# A helical minibinder against RsfS

The binder covered a largely hydrophobic face of the ribosomal silencing factor RsfS, made up of several strands, a helix and the loops bordering them. All structures and changes in binding described here came from computation, not from experiment.

Target sequence: MTEMNKNSSQPVQNDTSAGKDKVRSTELARLAISALEDKKAEDVRVIDIEEVSVLADYFIIATGNNRTQVQAMADEVEMRLGKAGAAPRQIEGYQAANWILLDFGDVIIHLFDAQNRLFYDLERIWKDGTQIDPDAL

Starting binder, 87 residues: SSRRLTEEEREVLEEIERALREYMEKYGKDDEKAKWLLEFIEPIKEMEAPAPGLVYLIAALQYFAKKRGKKAEEVKKLAEKLLRVMQ

Predicted starting complex, target first:
């Protein structure tokens, strides 16, 4: 077990944290997208909700073909974000895996099986330009 | 782990449904996003684990209300209320 070892440099000076918070949440969103793609998620969507909702900076939405895949997607996201120092505030719906919520604070991930995705038509609310190309993030 | 919808959450969802219908009567009977929100709320009421739906719904309501300003002020207030009763 590694003791904390301080070689380190001085604290950063007095910039506001607003720009840093968005940089961090964008990094976490990129990691989540990469994890989802490695687990063959379909229909990955990224929605920047920072200016419209107090809940988070990003919603990420993705689809798996069955319960096992949706759970594997959730596991991979949690593992990768955990390695980057982000633990989820909550995980909901994991057992049934028809709709899983992974809440990392400023990034919230919604994972669906394909049947639930079709029933909700989730993209209809966001068509006014808050969606981001996941490849460009 | 999973938890079912509380009575308080259900009451607020019903207020939101009424507010959306009133919005449509006054301002936009063919507002497709208001229609979508009404359709989206129904399955949340029956979920064994509604928290994912509630979180998604709150953001969707806040977006809807922001785009519509004062016309959707009651929807905005109820989205805030839903967030409070979830906590």
């Amino acid at each position: 077990m590694t003791e904390m070892n301080k070689n380190s440099s001085q604290p950063v000076q007095n910039d506001t944290s607003a720009g840093k918070d968005k940089v961090r949440s964008t990094e976490l969103a990129r990691l989540a997208i990469s994890a989802l793609e490695d687990k063959k998620a379909e229909d990955v969507r990224v929605i920047d909700i920072e200016e419209v909702s107090v809940l988070a900076d990003y919603f990420i939405i993705a689809t798996g073909n069955n319960r096992t895949q949706v759970q594997a997607m959730a596991d991979e996201v949690e593992m990768r974000l955990g390695k980057a120092g982000a633990a989820p505030r909550q995980i909901e719906g994991y057992q049934a895996a028809n709709w899983i919520l992974l809440d990392f604070g400023d990034v919230i991930i919604h994972l669906f099986d394909a049947q639930n995705r079709l029933f909700y038509d989730l993209e209809r609310i966001w068509k006014d330009g808050t969606q981001i190309d996941p490849d460009a993030l | 782990s999973s938890r079912r919808l509380t009575e308080e959450e259900r009451e607020v969802l019903e207020e939101i449904e009424r507010a959306l219908r009133e919005y449509m009567e006054k301002y936009g009977k063919d507002d497709e996003k208001a229609k979508w929100l009404l359709e989206f709320i129904e399955p949340i009421k029956e979920m064994e684990a509604p928290a994912p739906g509630l979180v998604y719904l709150i953001a969707a309501l806040q977006y809807f209300a922001k785009k519509r300003g004062k016309k959707a002020e009651e929807v905005k207030k109820l989205a805030e209320k839903l967030l409070r009763v979830m906590q």

Binder helix 3 lay across the target's Phe59, Trp99, Leu101 and Trp126 and reached its loop from Glu51 to Leu55. Binder helix 2 rested against the target helix carrying Leu122, Arg124 and Ile125. Each step mutated the parent sequence, meaning the best design up to that point, and was compared with it.

## Helix 3 and the aromatic center

Step 1, Y56F + Y63F, was inferior by the score. The binder's Tyr56 had hydrogen-bonded to the target's Trp126 and Leu122 backbone, and its Tyr63 to Asp128. Removing the hydroxyls erased all three bonds, along with packing against target Phe59 and Ile125. Binder Lys67 gained a salt bridge to Asp128, apparently too little to compensate.

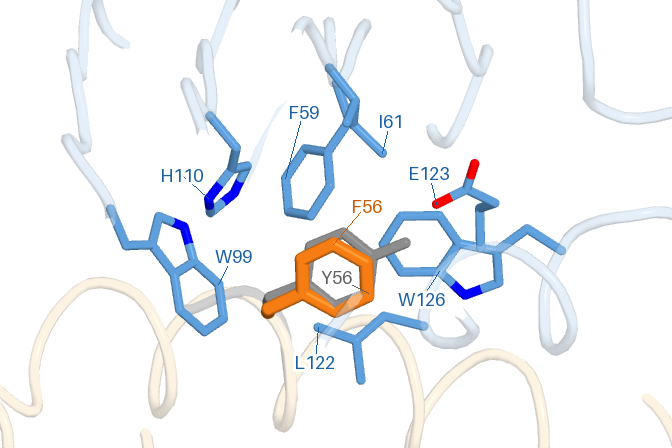
Y56F near Trp99, Leu122 and Trp126, with the old side chain in gray, the new one in orange and target residues in blue. Here and below, any dashes link polar atoms that lie close in one sampled model; the discussion ignores those that don't recur across predictions.

In step 2, A59I + Q62S + Y63F was expected to reduce affinity. The binder's Ala59 had fitted against target Phe59 and Trp126, whereas the bulkier isoleucine left Trp126 for Ile49 and Leu55. Binder Ser62 lacked the glutamine's hydrogen bond to target Ser53, and Phe63 moved from Ile125 and Trp126 toward Ile47 and Ile49. The new contacts may have reflected a less snug seating of the helix.

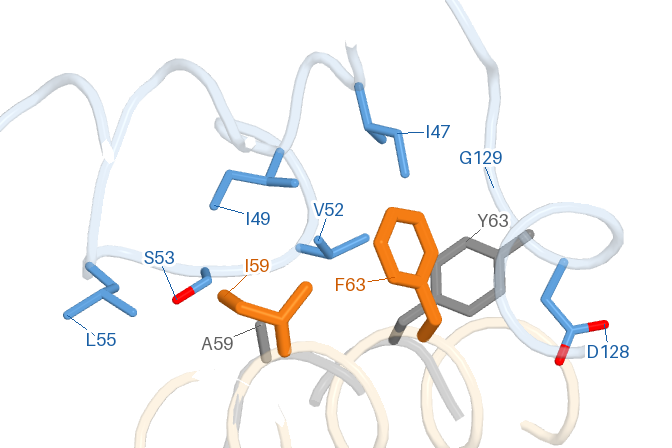
Y63F and A59I beside target Ile47, Ile49, Val52 and Leu55.

Step 3 introduced A49E + Y56M + E80L, which was superior by the score and became the parent sequence. Binder Met56 reached the same six target residues as the tyrosine, including Phe59, Trp99 and Trp126, without its hydrogen bonds. Those bonds therefore seemed dispensable, and a flexible chain may have suited the pocket better than the rigid phenylalanine of step 1. Binder Glu49 only grazed target Gly93, as alanine had, and Leu80 added a faint contact with Val54. No mutation could be credited alone.

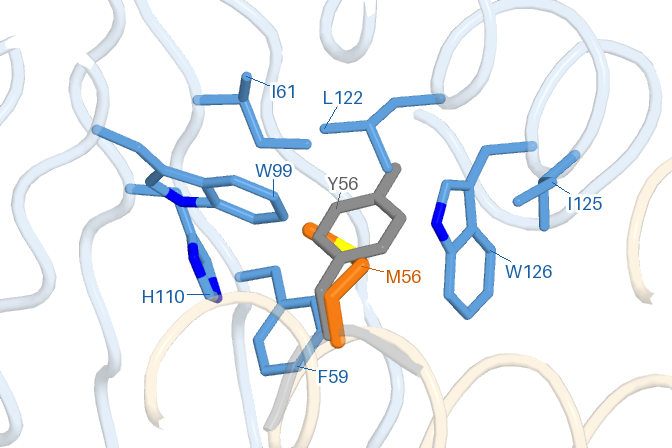
Y56M among target Phe59, Ile61, Trp99, His110, Leu122 and Trp126.

I58V + A59F, in step 4, was inferior by the score. The shorter binder Val58 still met target Leu55, but the new ring at position 59 exchanged Trp126 for Ile49. The binder's Val55 also lost target Phe59, and Met56 lost Ile61, suggesting that the ring propped the helix away from the strands.

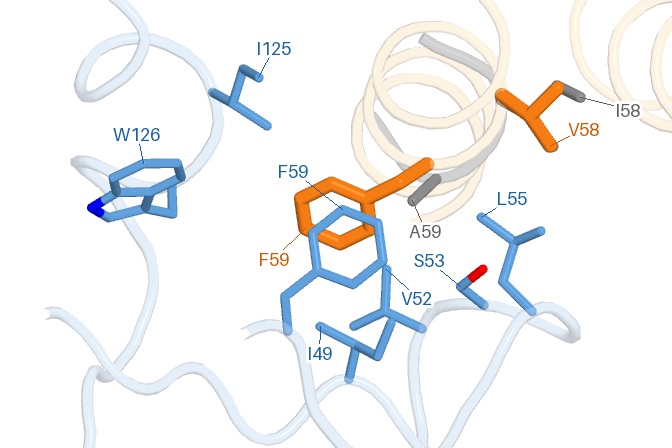
A59F and I58V near target Ile49, Leu55, Phe59 and Trp126.

## The Glu51–Leu55 loop and the target helix

A large drop in affinity was predicted for step 5, I58L + Q62N + Y63G. The binder's Gln62 had hydrogen-bonded to target Ser53 and the Val54 backbone, and the shorter asparagine made neither bond. Binder Gly63 formed a backbone hydrogen bond with target Val52 but gave up the ring's packing against Val52 and Trp126; glycine also tends to destabilize helices. Leu58 kept its contact with target Leu55.

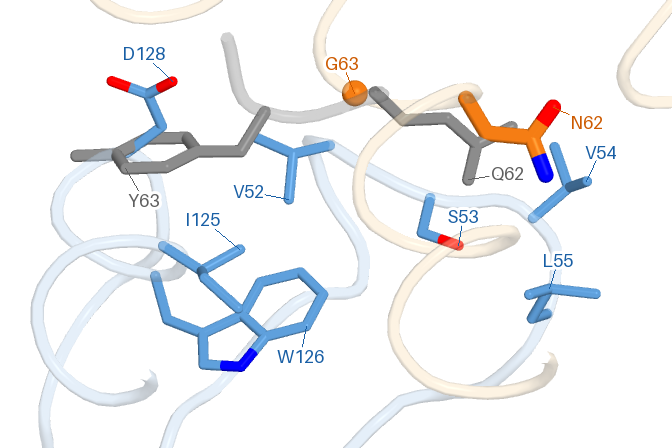
Y63G and Q62N next to target Val52, Ser53, Val54 and Trp126.

Step 6, F40Y + P52A + Y63L, was expected to reduce affinity. The binder's Phe40 had touched target Trp99, Leu122 and Ile125, while tyrosine reached only Leu118 and Leu122. Binder Pro52 had spanned target Glu92, Trp99 and Leu101, of which alanine kept just Trp99. Leu63 still met target Val52 and Trp126. Thinner coverage around Trp99 was a plausible cause.

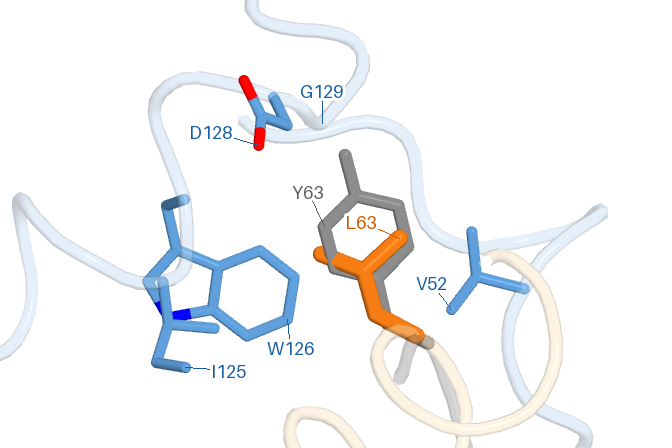
Y63L beside target Val52, Ile125 and Trp126.

With L37S + K66E, step 7 was inferior by the score. Serine removed the light touch of binder Leu37 on target Ile125. Binder Lys66 had lain along target Glu51 and Val52 and hydrogen-bonded to the Glu51 backbone, but glutamate retained only the Val52 contact. It could not donate that bond, and its charge was probably unwelcome beside an acidic residue.

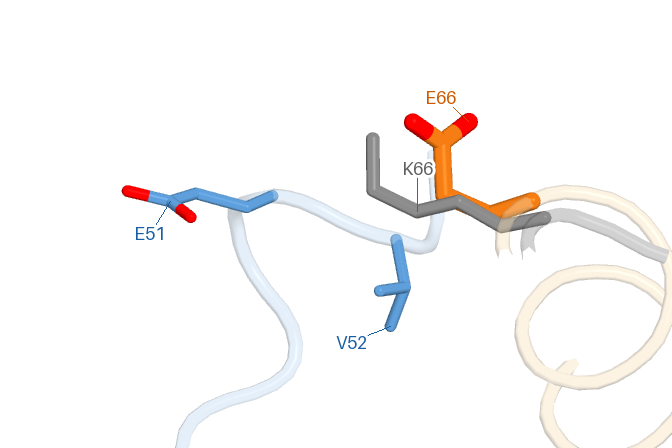
K66E facing target Glu51 and Val52.

W36A + Q62L + K66R made step 8 far inferior by the score, and the binder shifted on the target. Alanine removed the contact of binder Trp36 with target Arg124. Leu62, having no polar group, lost the bonds to target Ser53 and Val54. Arg66 kept the positive charge but only brushed target Glu51 and Thr130. Weakening both edges of the site at once may have let the binder slide.

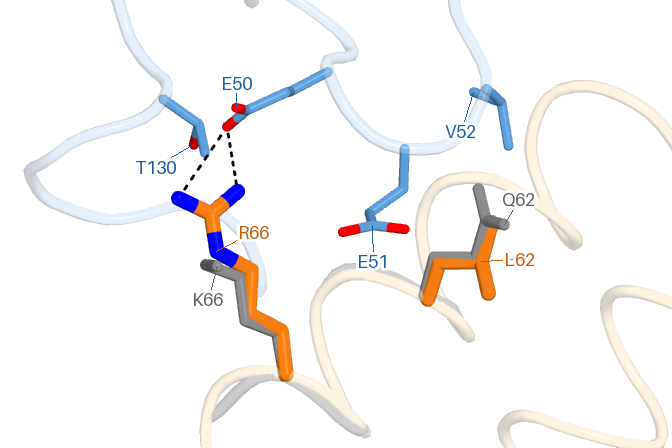
K66R and Q62L near target Glu51, Val52 and Thr130, with the old binder overlaid on the new pose.

## Helices 2 and 3 against the hydrophobic face

In step 9, A60F + L83V was expected to reduce affinity sharply. Where binder Ala60 had just skimmed target Ile125 and Trp126, phenylalanine pressed against both, plus Phe59 and Leu122. The binder moved, however: its Val55 lost target Phe59 and Ile108, and its Pro52 lost Leu101. The ring probably acted as a wedge. The shortened binder residue 83 also no longer reached target Leu55.

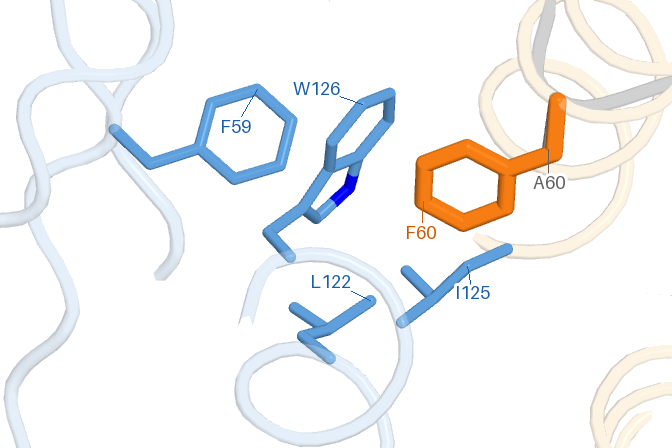
A60F against target Phe59, Leu122, Ile125 and Trp126, with the old binder overlaid on the new pose.

Step 10, M47L + G53Y + Q62Y, was far inferior by the score. The complex could not be modelled reliably, so the new contacts were unknown. In the parent sequence, binder Met47 lay against target Trp99, Gly53 just reached it, and Gln62 bonded to the Ser53 loop. The two tyrosines may have been too bulky for those places.

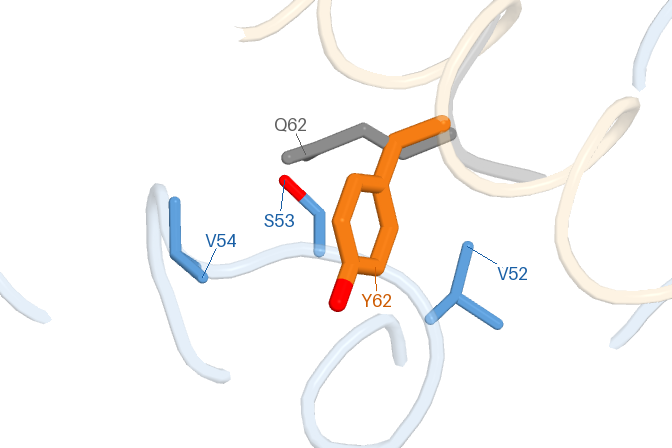
Q62Y by target Val52, Ser53 and Val54, with the variant placed on the earlier design's pose.

Lower affinity was predicted for P43V + I58S in step 11. Valine loosened the contact that binder Pro43 had made with target Leu118. Ser58 lost target Leu55 altogether, as did the unchanged binder Leu83. Ile58 and Leu83 had apparently covered that leucine together, a job unsuited to a small polar side chain.

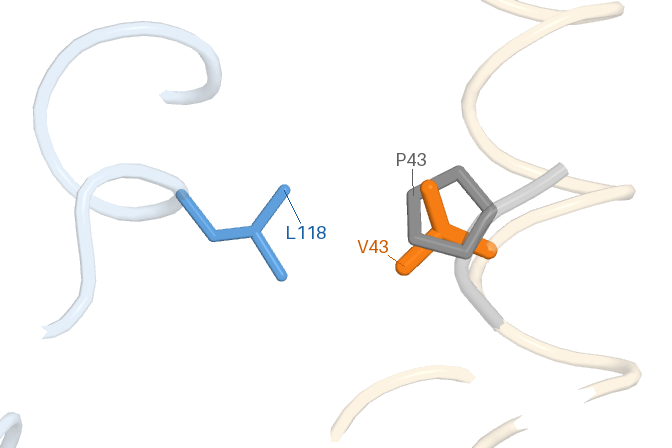
P43V beside target Leu118.

Step 12 combined A51P + P52T + I58V and was far inferior by the score. Each new binder residue kept its predecessor's partners: target Glu92 for position 51, Glu92, Trp99 and Leu101 for 52, and Leu55 for 58. Binder Gln62 lost its bond to the Val54 backbone, but the contacts did not explain so large a drop. Moving the proline may have disturbed the start of helix 3.

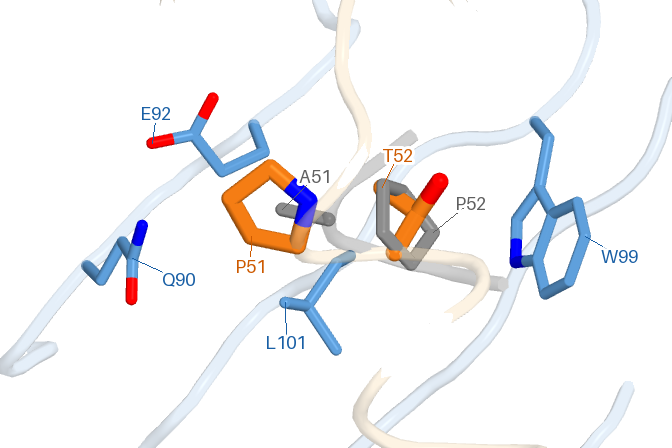
P52T and A51P near target Glu92, Trp99 and Leu101.

G53W + V55Y + A59F, in step 13, was expected to reduce affinity greatly. Binder Trp53 gained packing against target Trp99 and Leu118, but binder Phe40 and Met47 lost Trp99. Tyr55 hydrogen-bonded to target Gln90 and Asp103 while abandoning the valine's contacts with Phe59 and His110. The ring at binder position 59 again missed Trp126. Three added aromatics seemed to overfill an already close fit.

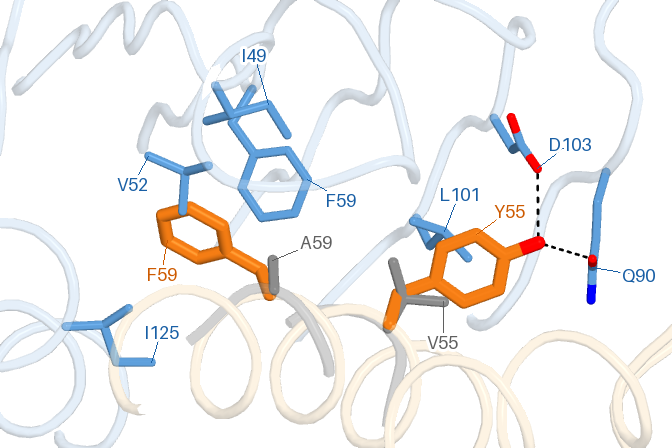
V55Y and A59F among target Ile49, Phe59, Gln90, Leu101 and Asp103.

## The ends of helix 3 and the polar rim

Step 14, P52S + G53M + Q62V, was far inferior by the score and gave no dependable model of the complex. The mutations removed the binder proline from target Glu92, Trp99 and Leu101, added bulk near Trp99, and left position 62 unable to bond to Ser53. Any of these could have contributed.

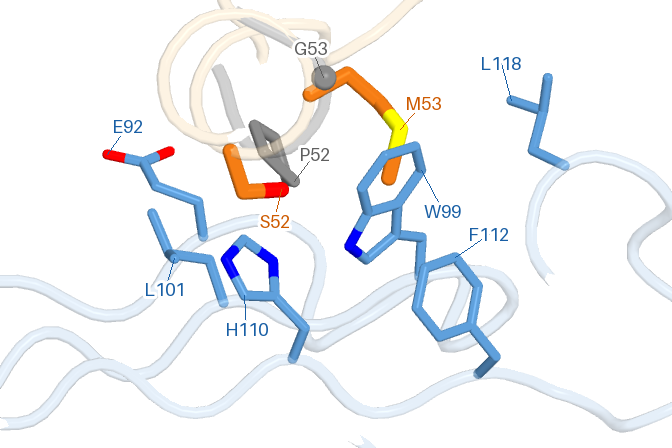
P52S and G53M near target Glu92, Trp99 and Leu101, with the variant placed on the earlier design's pose.

For A59G + Q62V + K66L in step 15, a steep loss of affinity was predicted, and the binder's placement was again uncertain. Glycine removed the methyl group that had met target Phe59 and Trp126. Neither valine nor leucine could supply the side-chain hydrogen bonds that binder Gln62 and Lys66 had made to the target loop.

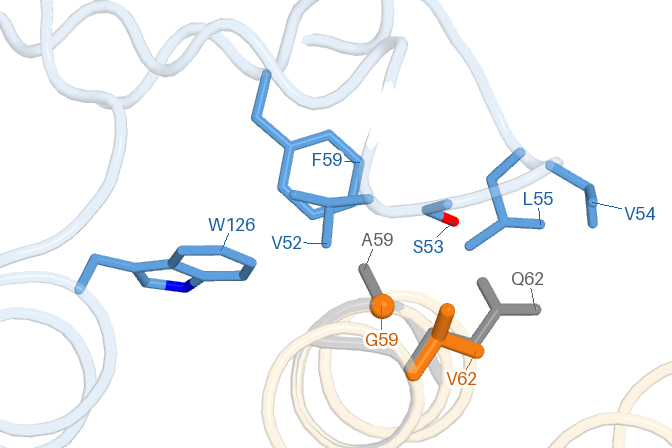
A59G and Q62V near target Ser53, Val54, Phe59 and Trp126, with the variant placed on the earlier design's pose.

Step 16, K33D + Q62E, was expected to enhance affinity, and both mutations entered the parent sequence. Binder Lys33 had formed a salt bridge with target Asp128, whereas aspartate paired with both Arg124 and Lys127. Glu62 preserved the glutamine's hydrogen bonds to target Ser53 and the Val54 backbone and added packing against Val52. Unlike the other replacements at 62, it kept glutamine's length and an accepting oxygen at the tip. The two contributions were not separated.

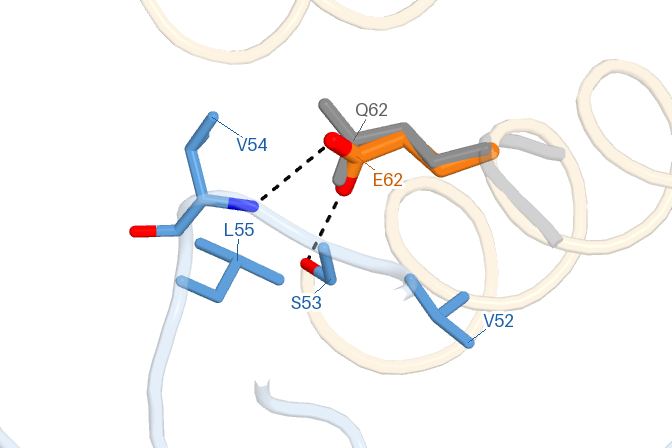
Q62E against target Val52, Ser53 and Val54.

In step 17, W36R + A59M + K66E was far inferior by the score. Binder Trp36 had covered target Asp121, Leu122, Arg124 and Ile125; arginine instead brought positive charge close to Arg124 and Lys127, probably repelling them. Met59 reached target Ile108, but binder Val55 lost Phe59, Ile108 and His110, which again suggested crowding. Glu66 gave up the bond to the target's Glu51 backbone.

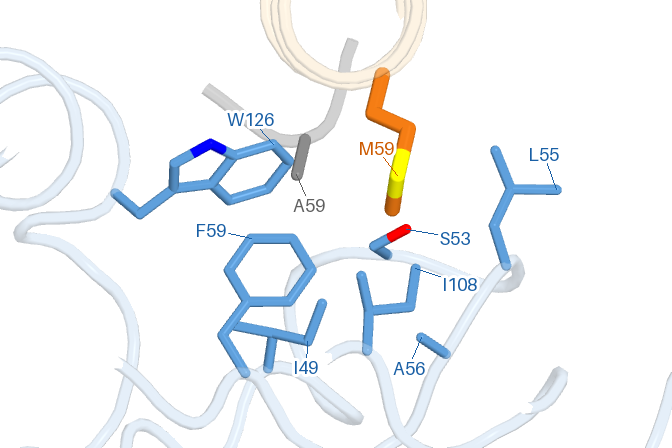
A59M among target Phe59, Ile108 and Trp126.

## The interface as a whole

The best design was that of step 16, carrying K33D + A49E + Y56M + Q62E + E80L. It was superior to the starting binder by the score, and its interface was predicted with confidence.

Final binder: SSRRLTEEEREVLEEIERALREYMEKYGKDDEDAKWLLEFIEPIKEMEEPAPGLVMLIAALEYFAKKRGKKAEEVKKLALKLLRVMQ

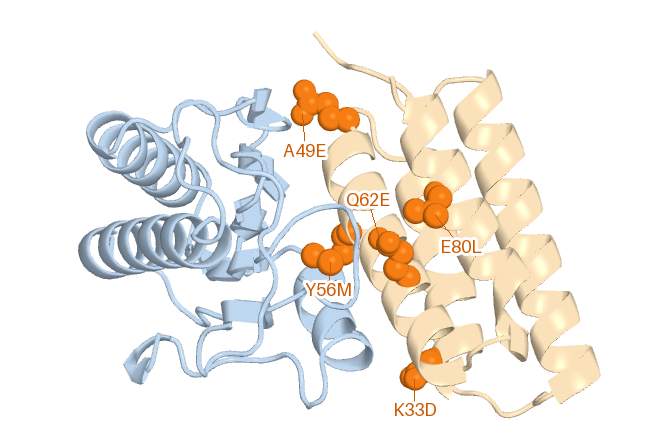
The final complex, with the target in pale blue, the binder in pale orange and side chains that differ from the start as orange spheres.

Because mutations always came in groups, the preferences at single positions were inferred. At the center, the predictions favored closely fitting nonpolar side chains on binder helix 3: Pro52 and Val55 over the target's strands, Met56 between Trp99 and Trp126, and Ile58, helped by Leu83 of helix 4, on target Leu55. They favored keeping binder Gly53, Ala59 and Ala60 small, although the variant with glycine at 59 also fared badly. Aromatics were preferred further out, with binder Trp36 and Phe40 against the target helix and Tyr63 between target Val52 and Trp126.

At the rim, the predictions favored an acidic binder residue 33 facing target Arg124 and Lys127, a long hydrogen-bond acceptor at 62 for Ser53 and the Val54 backbone, and lysine at 66 for the Glu51 backbone. They argued against positive charge at binder position 36, negative charge at 66, short or nonpolar side chains at 62, and extra bulk at 53, 55, 59 or 60, where new contacts tended to displace existing ones.